Mutating a helical minibinder against RimM

The target was ribosome maturation factor RimM from Bacillus anthracis: MTKWFNVGKIVNTHGVKGEIRVVSRTDFPEERYKVGNTLYISNEKGGEPFPVKITSHRQHKTFDLLTFEGYGNVNEVEQFKGSLLKVPEDQLGELAEGEYYYHEIIGCNVVTEEGEALGTIKEVLSPGANDVWVIKRPKGQDLLIPYIDDVVLQVNIENKLVTIHVTEGLL

The starting design was a 64-residue minibinder: RRVSEAALRPQRLRKGILAVFEAELEYGGDRISPETKRKLEQMIERYRELIERAERLMRAAERQ

Here is the predicted structure of the unmutated complex.
Amino acid sequence: MTKWFNVGKIVNTHGVKGEIRVVSRTDFPEERYKVGNTLYISNEKGGEPFPVKITSHRQHKTFDLLTFEGYGNVNEVEQFKGSLLKVPEDQLGELAEGEYYYHEIIGCNVVTEEGEALGTIKEVLSPGANDVWVIKRPKGQDLLIPYIDDVVLQVNIENKLVTIHVTEGLL
Amino acid sequence: RRVSEAALRPQRLRKGILAVFEAELEYGGDRISPETKRKLEQMIERYRELIERAERLMRAAERQ
């Protein structure tokens, strides 16, 4: 059974020559979006992902802009709006320093600097440059934690432990 | 002296946090559950209020 990993979401088209706007769901966009790589398009509701081959990649503001072989105009790519970009597990490579796969982050316990347990990470949201981690608490509403250096102080994947700095407004 | 660096650093952090949440709301699409979307909107409003309050306090200090 192939295990699939989300590496981005197609949020809109860009121009008329087949570029699409992607919000990254990966910590490794330069690796995942490399020209010549194969990504897989899937809608959120299921179905087998189907392959597309990247022919160009550039960054534009908060987006990654991609084109795919065989999809050279806006009419051919408009159908992909709202779809996910995925890779199979066997495409996952060795991580660079300080980078984590989403499956390693989900399930980690979150504590404050003082050691107070807040909950566990249930979901990772990635709008581009920085993730937002969604924390399930034993009681109360989910917490949203931005993955930035001033807030996320330590990530220990081996112990499934994330330590955060609680600033005003965060909780 | 107009505004101290100590006052500016917390405000930069608030704005950074706000920008992250705003980007997620704008570009997250239909994948964001209604519950998570509502929490994002709540956090965005909270950080906008915190930023405005801090700006009012800094302006008041400058009048001295």
């Amino acid at each position: 059974m192939t295990k699939w990993f989300n590496v981005g979401k197609i949020v809109n088209t860009h121009g008329v020559k087949g570029e699409i706007r992607v919000v990254s769901r990966t910590d490794f966009p330069e690796e995942r979006y490399k020209v010549g790589n194969t990504l897989y398009i899937s809608n959120e509701k299921g179905g087998e992902p189907f392959p597309v081959k990247i022919t160009s990649h550039r960054q534009h503001k908060t987006f990654d802009l991609l084109t795919f072989e065989g999809y050279g105009n806006v009419n051919e790519v408009e159908q992909f709006k709202g779809s996910l970009l995925k890779v199979p597990e066997d495409q996952l490579g060795e991580l660079a320093e300080g980078e984590y796969y989403y499956h390693e982050i989900i399930g980690c316990n979150v504590v404050t600097e003082e050691g107070e347990a807040l909950g566990t990470i249930k979901e990772v949201l990635s709008p581009g440059a920085n993730d937002v981690w969604v924390i399930k608490r034993p009681k109360g509403q989910d917490l949203l934690i931005p993955y930035i250096d001033d807030v996320v102080l330590q990530v220990n994947i081996e112990n499934k432990l994330v330590t955060i700095h609680v600033t005003e407004g965060l909780l | 002296r107009r505004v101290s660096e100590a006052a500016l650093r917390p405000q930069r952090l608030r704005k950074g946090i706000l920008a992250v949440f705003e980007a997620e709301l704008e570009y997250g699409g239909d994948r964001i559950s209604p519950e998570t979307k509502r929490k994002l909107e709540q956090m965005i409003e909270r950080y906008r209020e915190l930023i405005e309050r801090a700006e009012r306090l800094m302006r008041a200090a400058e009048r001295q």

The site centred on target strand residues Leu125, Val132 and Leu144 and the surrounding loops, including Pro127, Pro146 and the stretch from Thr167 to Leu171. The binder's first helix lay across both prolines, while its second covered Leu144 and ran alongside Glu168 to Leu171. All structures and binding effects described here were model predictions, and experiments might show otherwise. Each variant was compared with the template, the best design up to that point. Mutations were always in the binder, and residues numbered above 64 always belong to the target.

The first variant combined Gly28 to Ala, Asp30 to Glu, Arg31 to Tyr and Tyr47 to Ser, and was predicted to bind much more weakly. Tyr31 rested on target Val11 and Phe63, but the arginine's salt bridge to target Glu44 was gone, as was the backbone hydrogen bond from position 28 to target Lys9. Glu30 found no lasting partner. Ser47 was apparently too short to replace the tyrosine's hydrogen bonds to the Glu168 and Leu170 backbone. Any of these losses could have contributed, and the starting design remained the template.

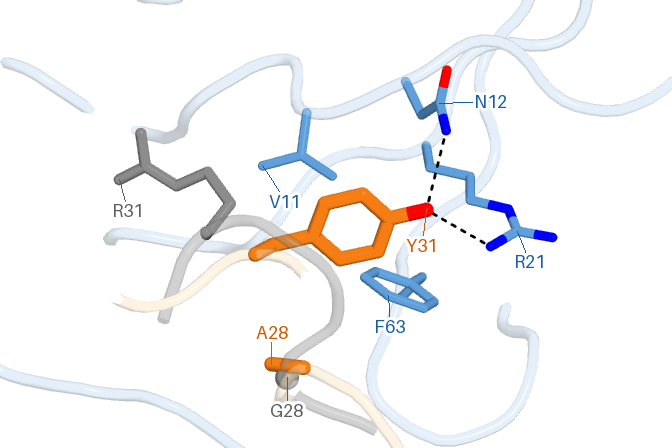
Arg31 to Tyr and Gly28 to Ala near target Val11, Asn12, Arg21 and Phe63, with the old binder laid onto the new pose, old side chains gray, new ones orange and target residues blue. The close-ups each come from a single predicted structure, whose polar contacts are dashed; only those that persist from model to model count as bonds in the text.

Glu24 to Trp with Arg46 to Asn sharply reduced predicted binding. The binder could no longer be placed reliably, so there were no new contacts to read. Glu24 had lain against target Leu125 and Pro127, where tryptophan may have been too bulky. Asparagine probably lacked the reach that let Arg46 hydrogen bond to the backbone of Gly169 and Leu171.

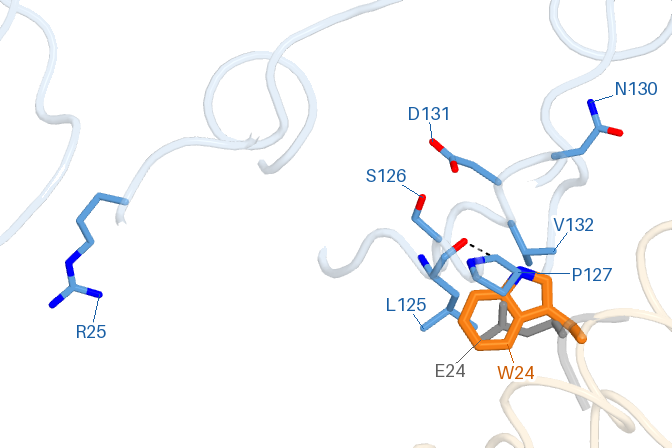
Glu24 to Trp beside target Leu125, Ser126, Pro127 and Val132.

With Val20 to Asp and Met43 to Tyr, the modelled interaction got far weaker. This complex also had no dependable arrangement. Val20 had covered target Asn130 and Pro146, and burying a carboxylate against a proline ring would be costly. Tyrosine may also have fitted target Leu170 less well than flexible methionine did.

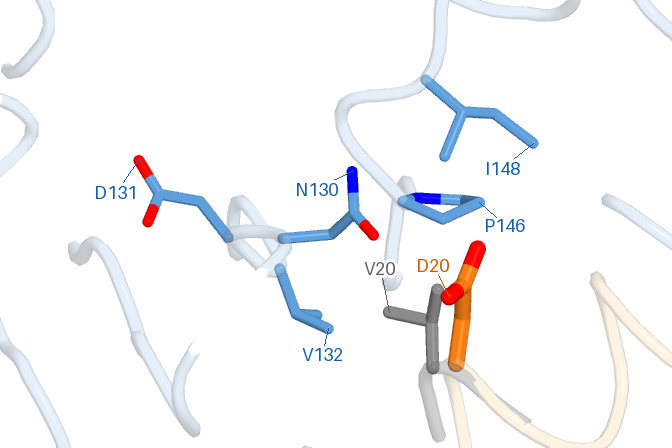
Val20 to Asp near target Asn130, Val132 and Pro146, with the variant laid onto the earlier design's pose.

Gly16 to Asp together with Glu24 to Val was predicted to improve binding. Valine gave up the glutamate's hydrogen bond to the target Ser126 backbone, but kept Leu125 and Pro127 and added Asn130 and Val132. Removing a charge from this largely nonpolar patch plausibly helped. Asp16 sat near the like-charged target Asp150, hardly an obvious benefit, though aspartate may support the helix better than glycine. Their separate effects were unknown, and both mutations entered the template.

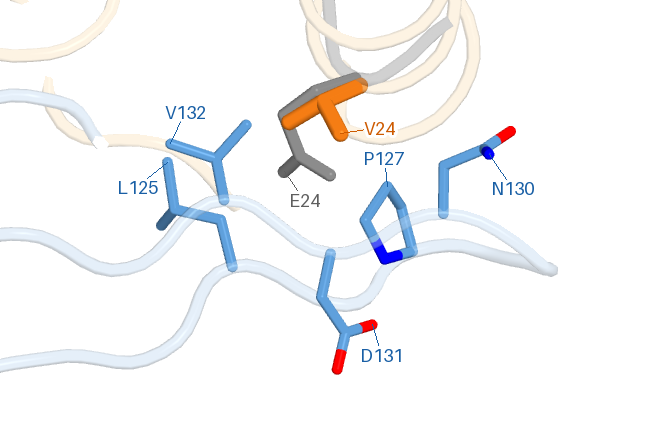
Glu24 to Val among target Leu125, Pro127, Asn130 and Val132, with the old binder laid onto the new pose.

A variant carrying Leu13 to Ala, Phe21 to Tyr, Lys39 to Arg and Tyr47 to Asp was predicted to bind far more weakly. Its position on the target was too uncertain to interpret. Alanine removed most of the side chain that had touched target Asp150 and Thr167, and Asp47 could have brought negative charge close to Glu168. The mutations at 21 and 39, both originally against Leu144, were more conservative, but no single culprit could be identified.

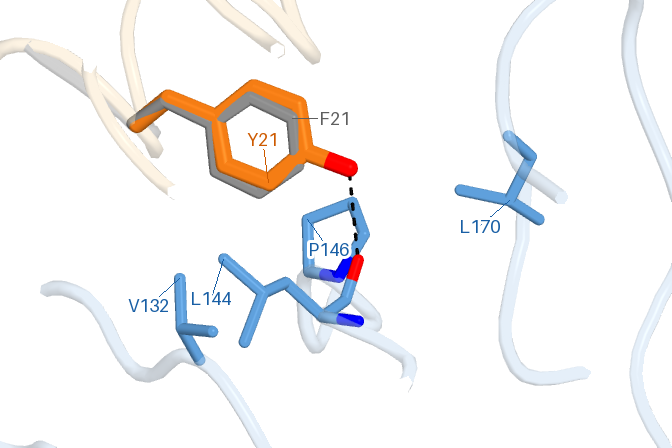
Phe21 to Tyr near target Val132, Leu144, Pro146 and Leu170.

Predicted binding was reduced by Ile17 to Tyr, Gly28 to Tyr, Lys39 to Ser and Arg46 to Val. Several contacts were actually gained: Tyr17 reached target Ile148, Tyr28 met Leu125 and hydrogen bonded to the Ser126 backbone, and Ser39 hydrogen bonded to Gln141. However, Val46 could not keep the arginine's backbone hydrogen bonds, and binder Leu13 slipped off Thr167. These losses may have outweighed the additions.

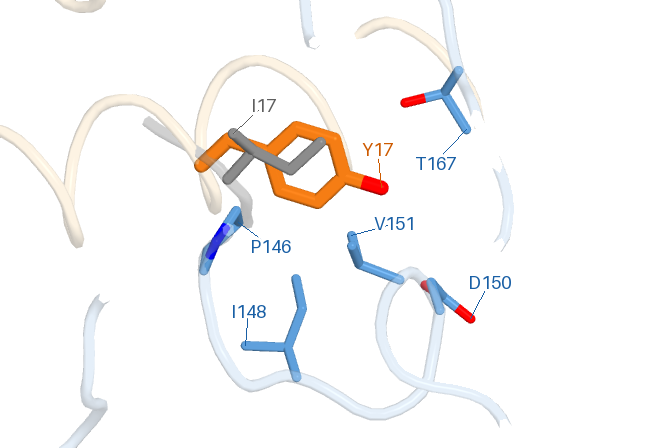
Ile17 to Tyr beside target Pro146, Ile148 and Val151.

Leu40 to Glu and Met43 to Ser were predicted to impair binding severely. No trustworthy complex emerged. These second-helix residues had covered target Leu144 and Leu170, respectively. A charged group and a small hydroxyl would both be poor partners for leucines, so the pair probably stripped away important hydrophobic contact.

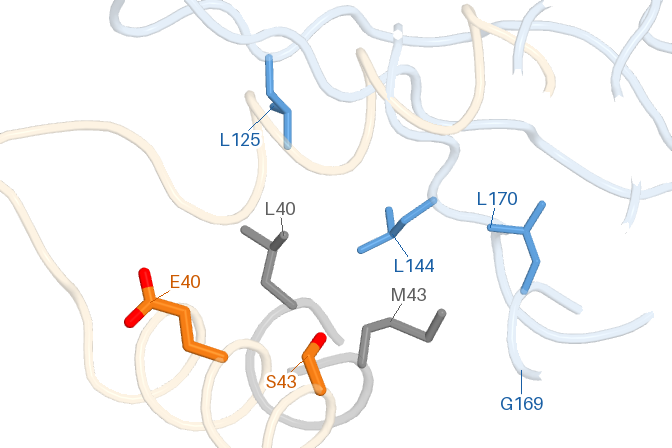
Met43 to Ser and Leu40 to Glu near target Leu144 and Leu170, with the variant laid onto the earlier design's pose.

Lys39 to Leu, on its own, was predicted to boost binding. Lysine had touched only target Leu144, whereas leucine also lay against Gln141 and Asp142. On the first helix, Val24 picked up Asp131. A compact nonpolar side chain likely covered this edge of the site better than a long, charged one. Leu39 was carried forward.

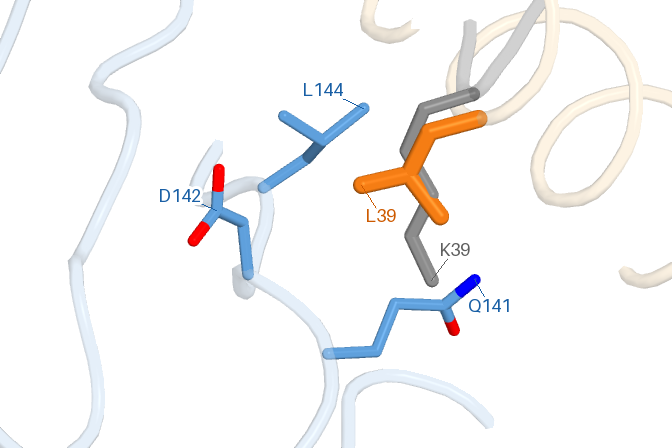
Lys39 to Leu beside target Gln141, Asp142 and Leu144.

Phe21 to Tyr, now tested alone, left predicted binding essentially unchanged. The ring kept its place against target Val132, Leu144 and Pro146, and the new hydroxyl hydrogen bonded to the Leu144 backbone. That bond may merely have repaid the cost of taking the hydroxyl out of water. The template kept phenylalanine.

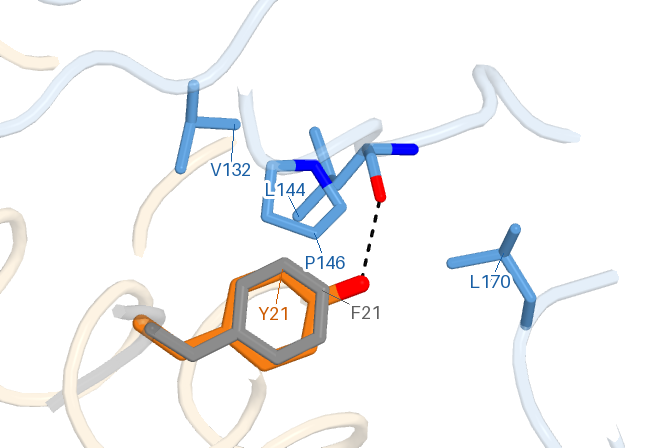
Phe21 to Tyr against target Val132, Leu144 and Pro146.

The modelled interaction got weaker with Ile17 to Leu and Leu39 to Thr. Leu17 stayed on target Pro146 but exchanged Val151 for Ile148. Thr39 hydrogen bonded to Gln141 while losing Asp142, and binder Val24 drew away from Asn130 and Asp131. As with serine earlier, a polar bond from position 39 was not enough to improve the variant, although the mutation at 17 could also have been responsible.

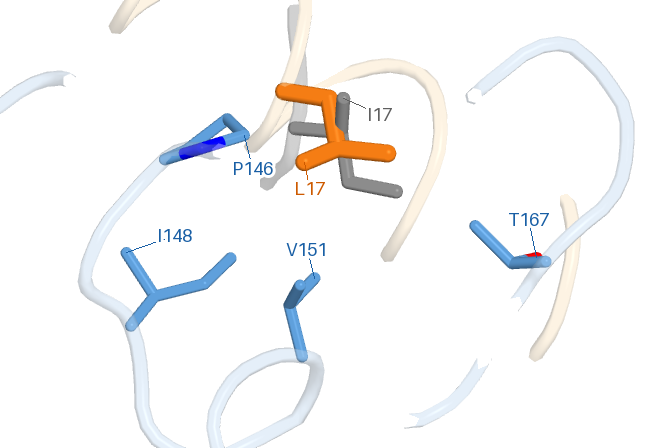
Ile17 to Leu near target Pro146, Ile148 and Val151.

Ile32 to Tyr, in the loop between the helices, made no real difference to predicted binding. Isoleucine had only grazed target Leu125; tyrosine settled against it, as did binder Thr36. Extra coverage at this margin seemed to be worth little, and the mutation was not kept.

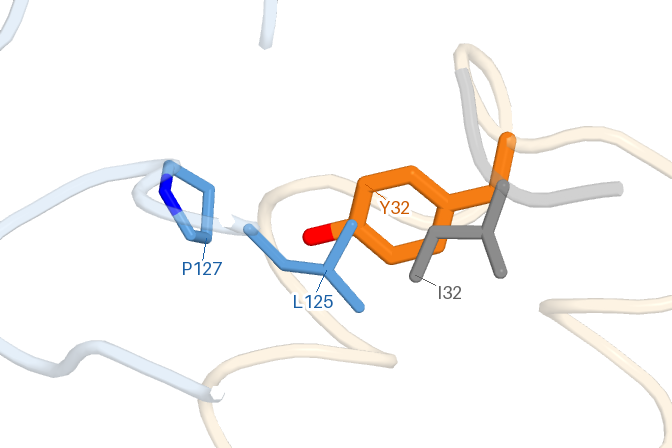
Ile32 to Tyr near target Leu125 and Pro127.

Ala23 to Met, Tyr27 to Phe, Leu39 to Phe and Tyr47 to Phe were together predicted to diminish binding. Met23 and Phe27 retained the existing contacts with target Asn130 and Pro127. Phe39 traded Gln141 for Leu143, and Phe47 lay on Gly169 and Leu170 without the tyrosine's hydrogen bonds. Binder Arg14 lost its salt bridge to Glu168, and Val24 touched less of the target. Greater hydrophobicity was evidently not sufficient, but the cost could not be assigned to one mutation.

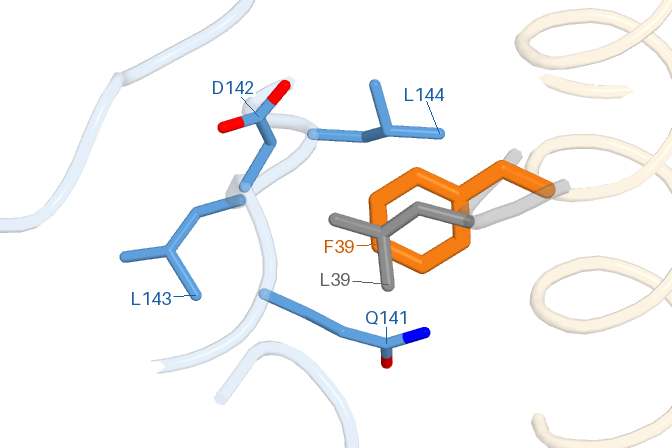
Leu39 to Phe beside target Gln141, Asp142, Leu143 and Leu144.

The variant with Val20 to Ile and Tyr47 to Gln was predicted to bind more weakly. The larger Ile20 extended from target Pro146 to Asn130 and Ile148, while neighbouring binder residues lost their hold on Asn130 and Val151. Gln47 only brushed the stretch from Glu168 to Leu170. Together with the serine and aspartate variants, this suggested that position 47 needed a ring to cover that loop.

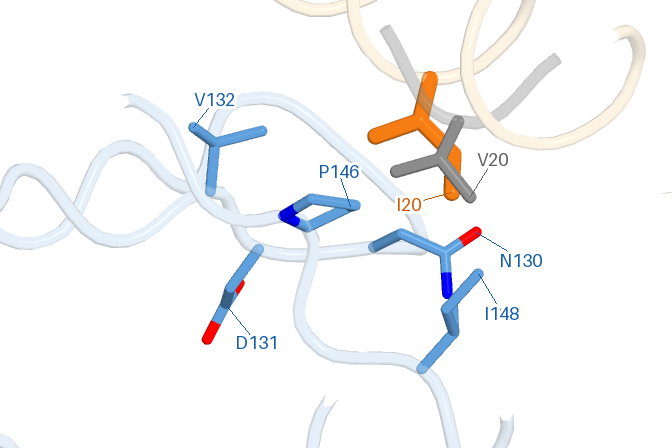
Val20 to Ile near target Asn130, Pro146 and Ile148.

Predicted binding was about the same after Val3 to Pro. Neither residue made sustained contact with the target from this spot ahead of the first helix, which probably explained the indifference. The template stayed as it was.

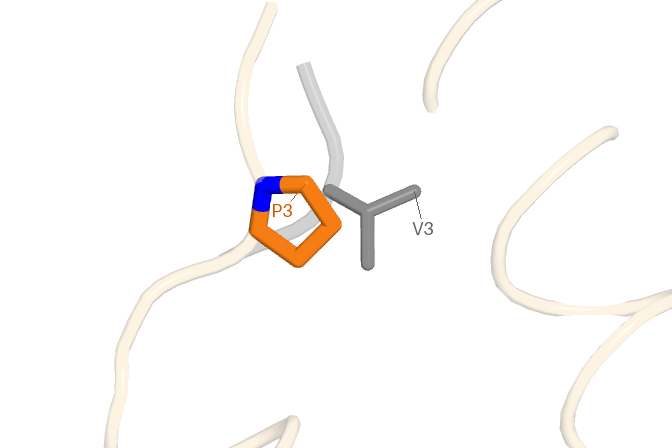
Val3 to Pro, with no target residue close enough to be drawn.

Val24 to Ala had no appreciable effect on the modelled interaction. Alanine only skimmed target Pro127 and Val132, giving up most of the valine's contacts, while binder Val20 gained Asn130. Those valine contacts therefore seemed dispensable. If position 24 drove the earlier gain, removing glutamate may have mattered more than adding valine. Val24 stayed in the template.

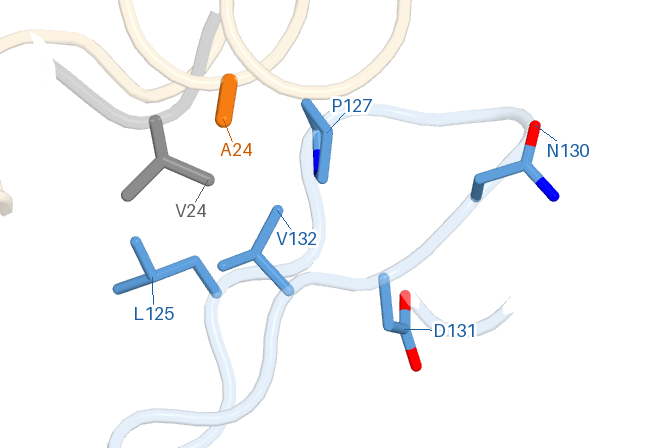
Val24 to Ala near target Leu125, Pro127 and Val132.

The single mutation Arg46 to Tyr was predicted to impair binding. Tyrosine still touched target Gly169 but made no hydrogen bond to its backbone, and binder Met43 lost contact with Leu170. Arginine's long reach and hydrogen bond donors appeared to suit the exposed backbone here, a reading consistent with the weaker predictions for the variants containing Asn46 and Val46.

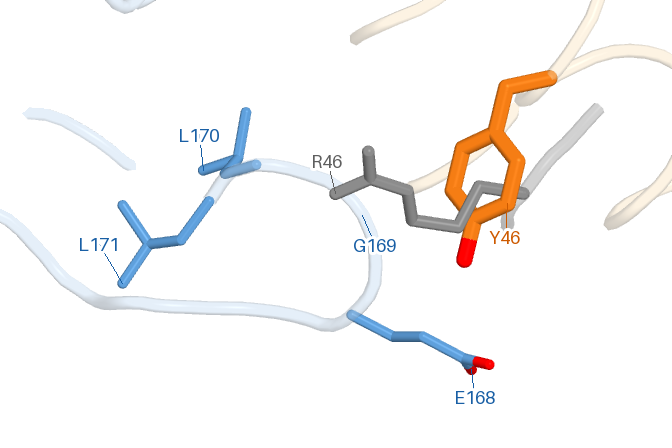
Arg46 to Tyr alongside target Glu168, Gly169, Leu170 and Leu171.

Combining Phe21 to Leu, Val24 to Leu, Leu39 to His and Met43 to Phe made the modelled interaction much weaker. Leu21 no longer engaged target Val132, Leu144 or Pro146, and Leu24 lost Asn130 and Asp131. His39 hydrogen bonded to Gln141 and the Asp142 backbone, and Phe43 spanned Leu144 and Leu170, yet these gains did not compensate. Losing the central aromatic ring was the likeliest cause, though it was not tested separately.

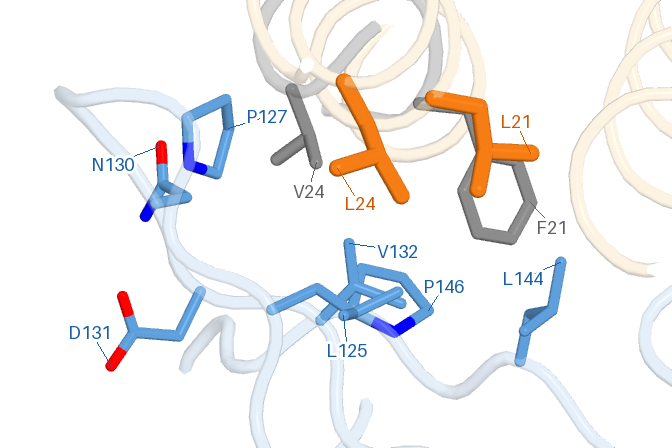
Val24 to Leu and Phe21 to Leu near target Leu125, Pro127, Val132, Leu144 and Pro146.

With Val3 to Pro, Pro10 to Gln, Phe21 to Tyr and Tyr47 to Phe, the binder was predicted to bind more tightly. Gln10 hydrogen bonded to target Thr167, where proline had offered nothing, and removing a proline may also have steadied the first helix. Tyr21 again bonded to the Leu144 backbone, while Pro3 stayed clear of the target. Phe47 covered Gly169 and Leu170, although the tyrosine's hydrogen bonds and the salt bridge from binder Arg14 to Glu168 disappeared. Since Pro3 and Tyr21 had each been neutral alone, the gain might have come from Gln10, Phe47 or the combination. All four mutations passed into the template.

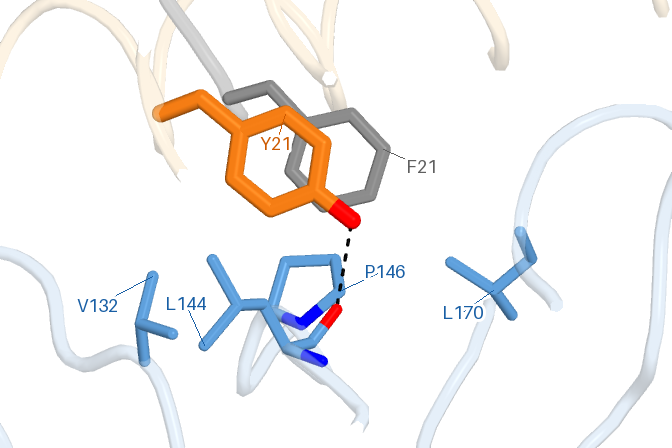
Phe21 to Tyr among target Val132, Leu144, Pro146 and Leu170.

Thr36 to Ile left predicted binding roughly where it was. Threonine had made only glancing contact with target Leu125 and Leu144, whereas isoleucine sat against Leu125 and Val134. As at position 32, added nonpolar contact near Leu125 brought no clear return, and the mutation was not adopted.

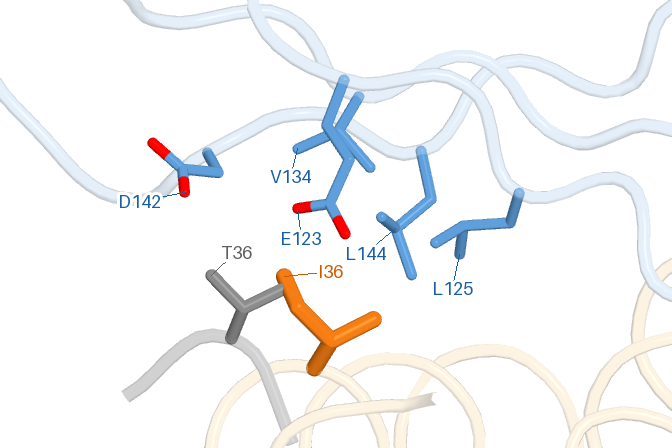
Thr36 to Ile near target Leu125, Val134 and Leu144.

The best design overall carried Val3 to Pro, Pro10 to Gln, Gly16 to Asp, Phe21 to Tyr, Glu24 to Val, Lys39 to Leu and Tyr47 to Phe. It was predicted to bind far more tightly than the starting design, with a confidently modelled interface.

Its sequence was: RRPSEAALRQQRLRKDILAVYEAVLEYGGDRISPETKRLLEQMIERFRELIERAERLMRAAERQ

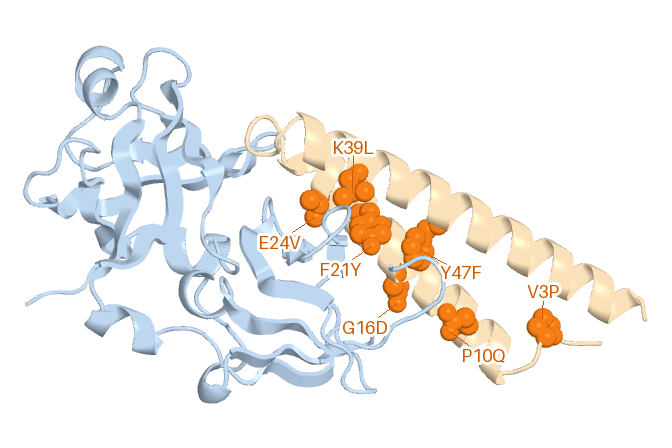
The whole final complex, with the target pale blue, the binder pale orange and the side chains that differ from the start shown as orange spheres.

Overall, the predictions favored a nonpolar binder face centred on an aromatic ring at position 21, either Phe or Tyr, over target Val132, Leu144 and Pro146. Around it, the best design kept Leu13 on Asp150 and Thr167, Ile17 and Val20 on Pro146, Leu40 on Leu144 and Met43 on Leu170, although these positions were only probed in combinations. A small nonpolar residue, Val or Ala, suited position 24, and leucine was the best residue tried at 39. Along the target loop from Thr167 to Leu170, the predictions favored Arg46 for backbone hydrogen bonding and an aromatic ring at 47, with Gln10 a possible further help. They argued against new charges on the hydrophobic face, loss of the rings at 21 or 47, and replacement of Arg46. Extra bulk at 32 or 36 gave no predicted advantage, and variants that added a hydrogen bond from position 39 to target Gln141 all fared worse.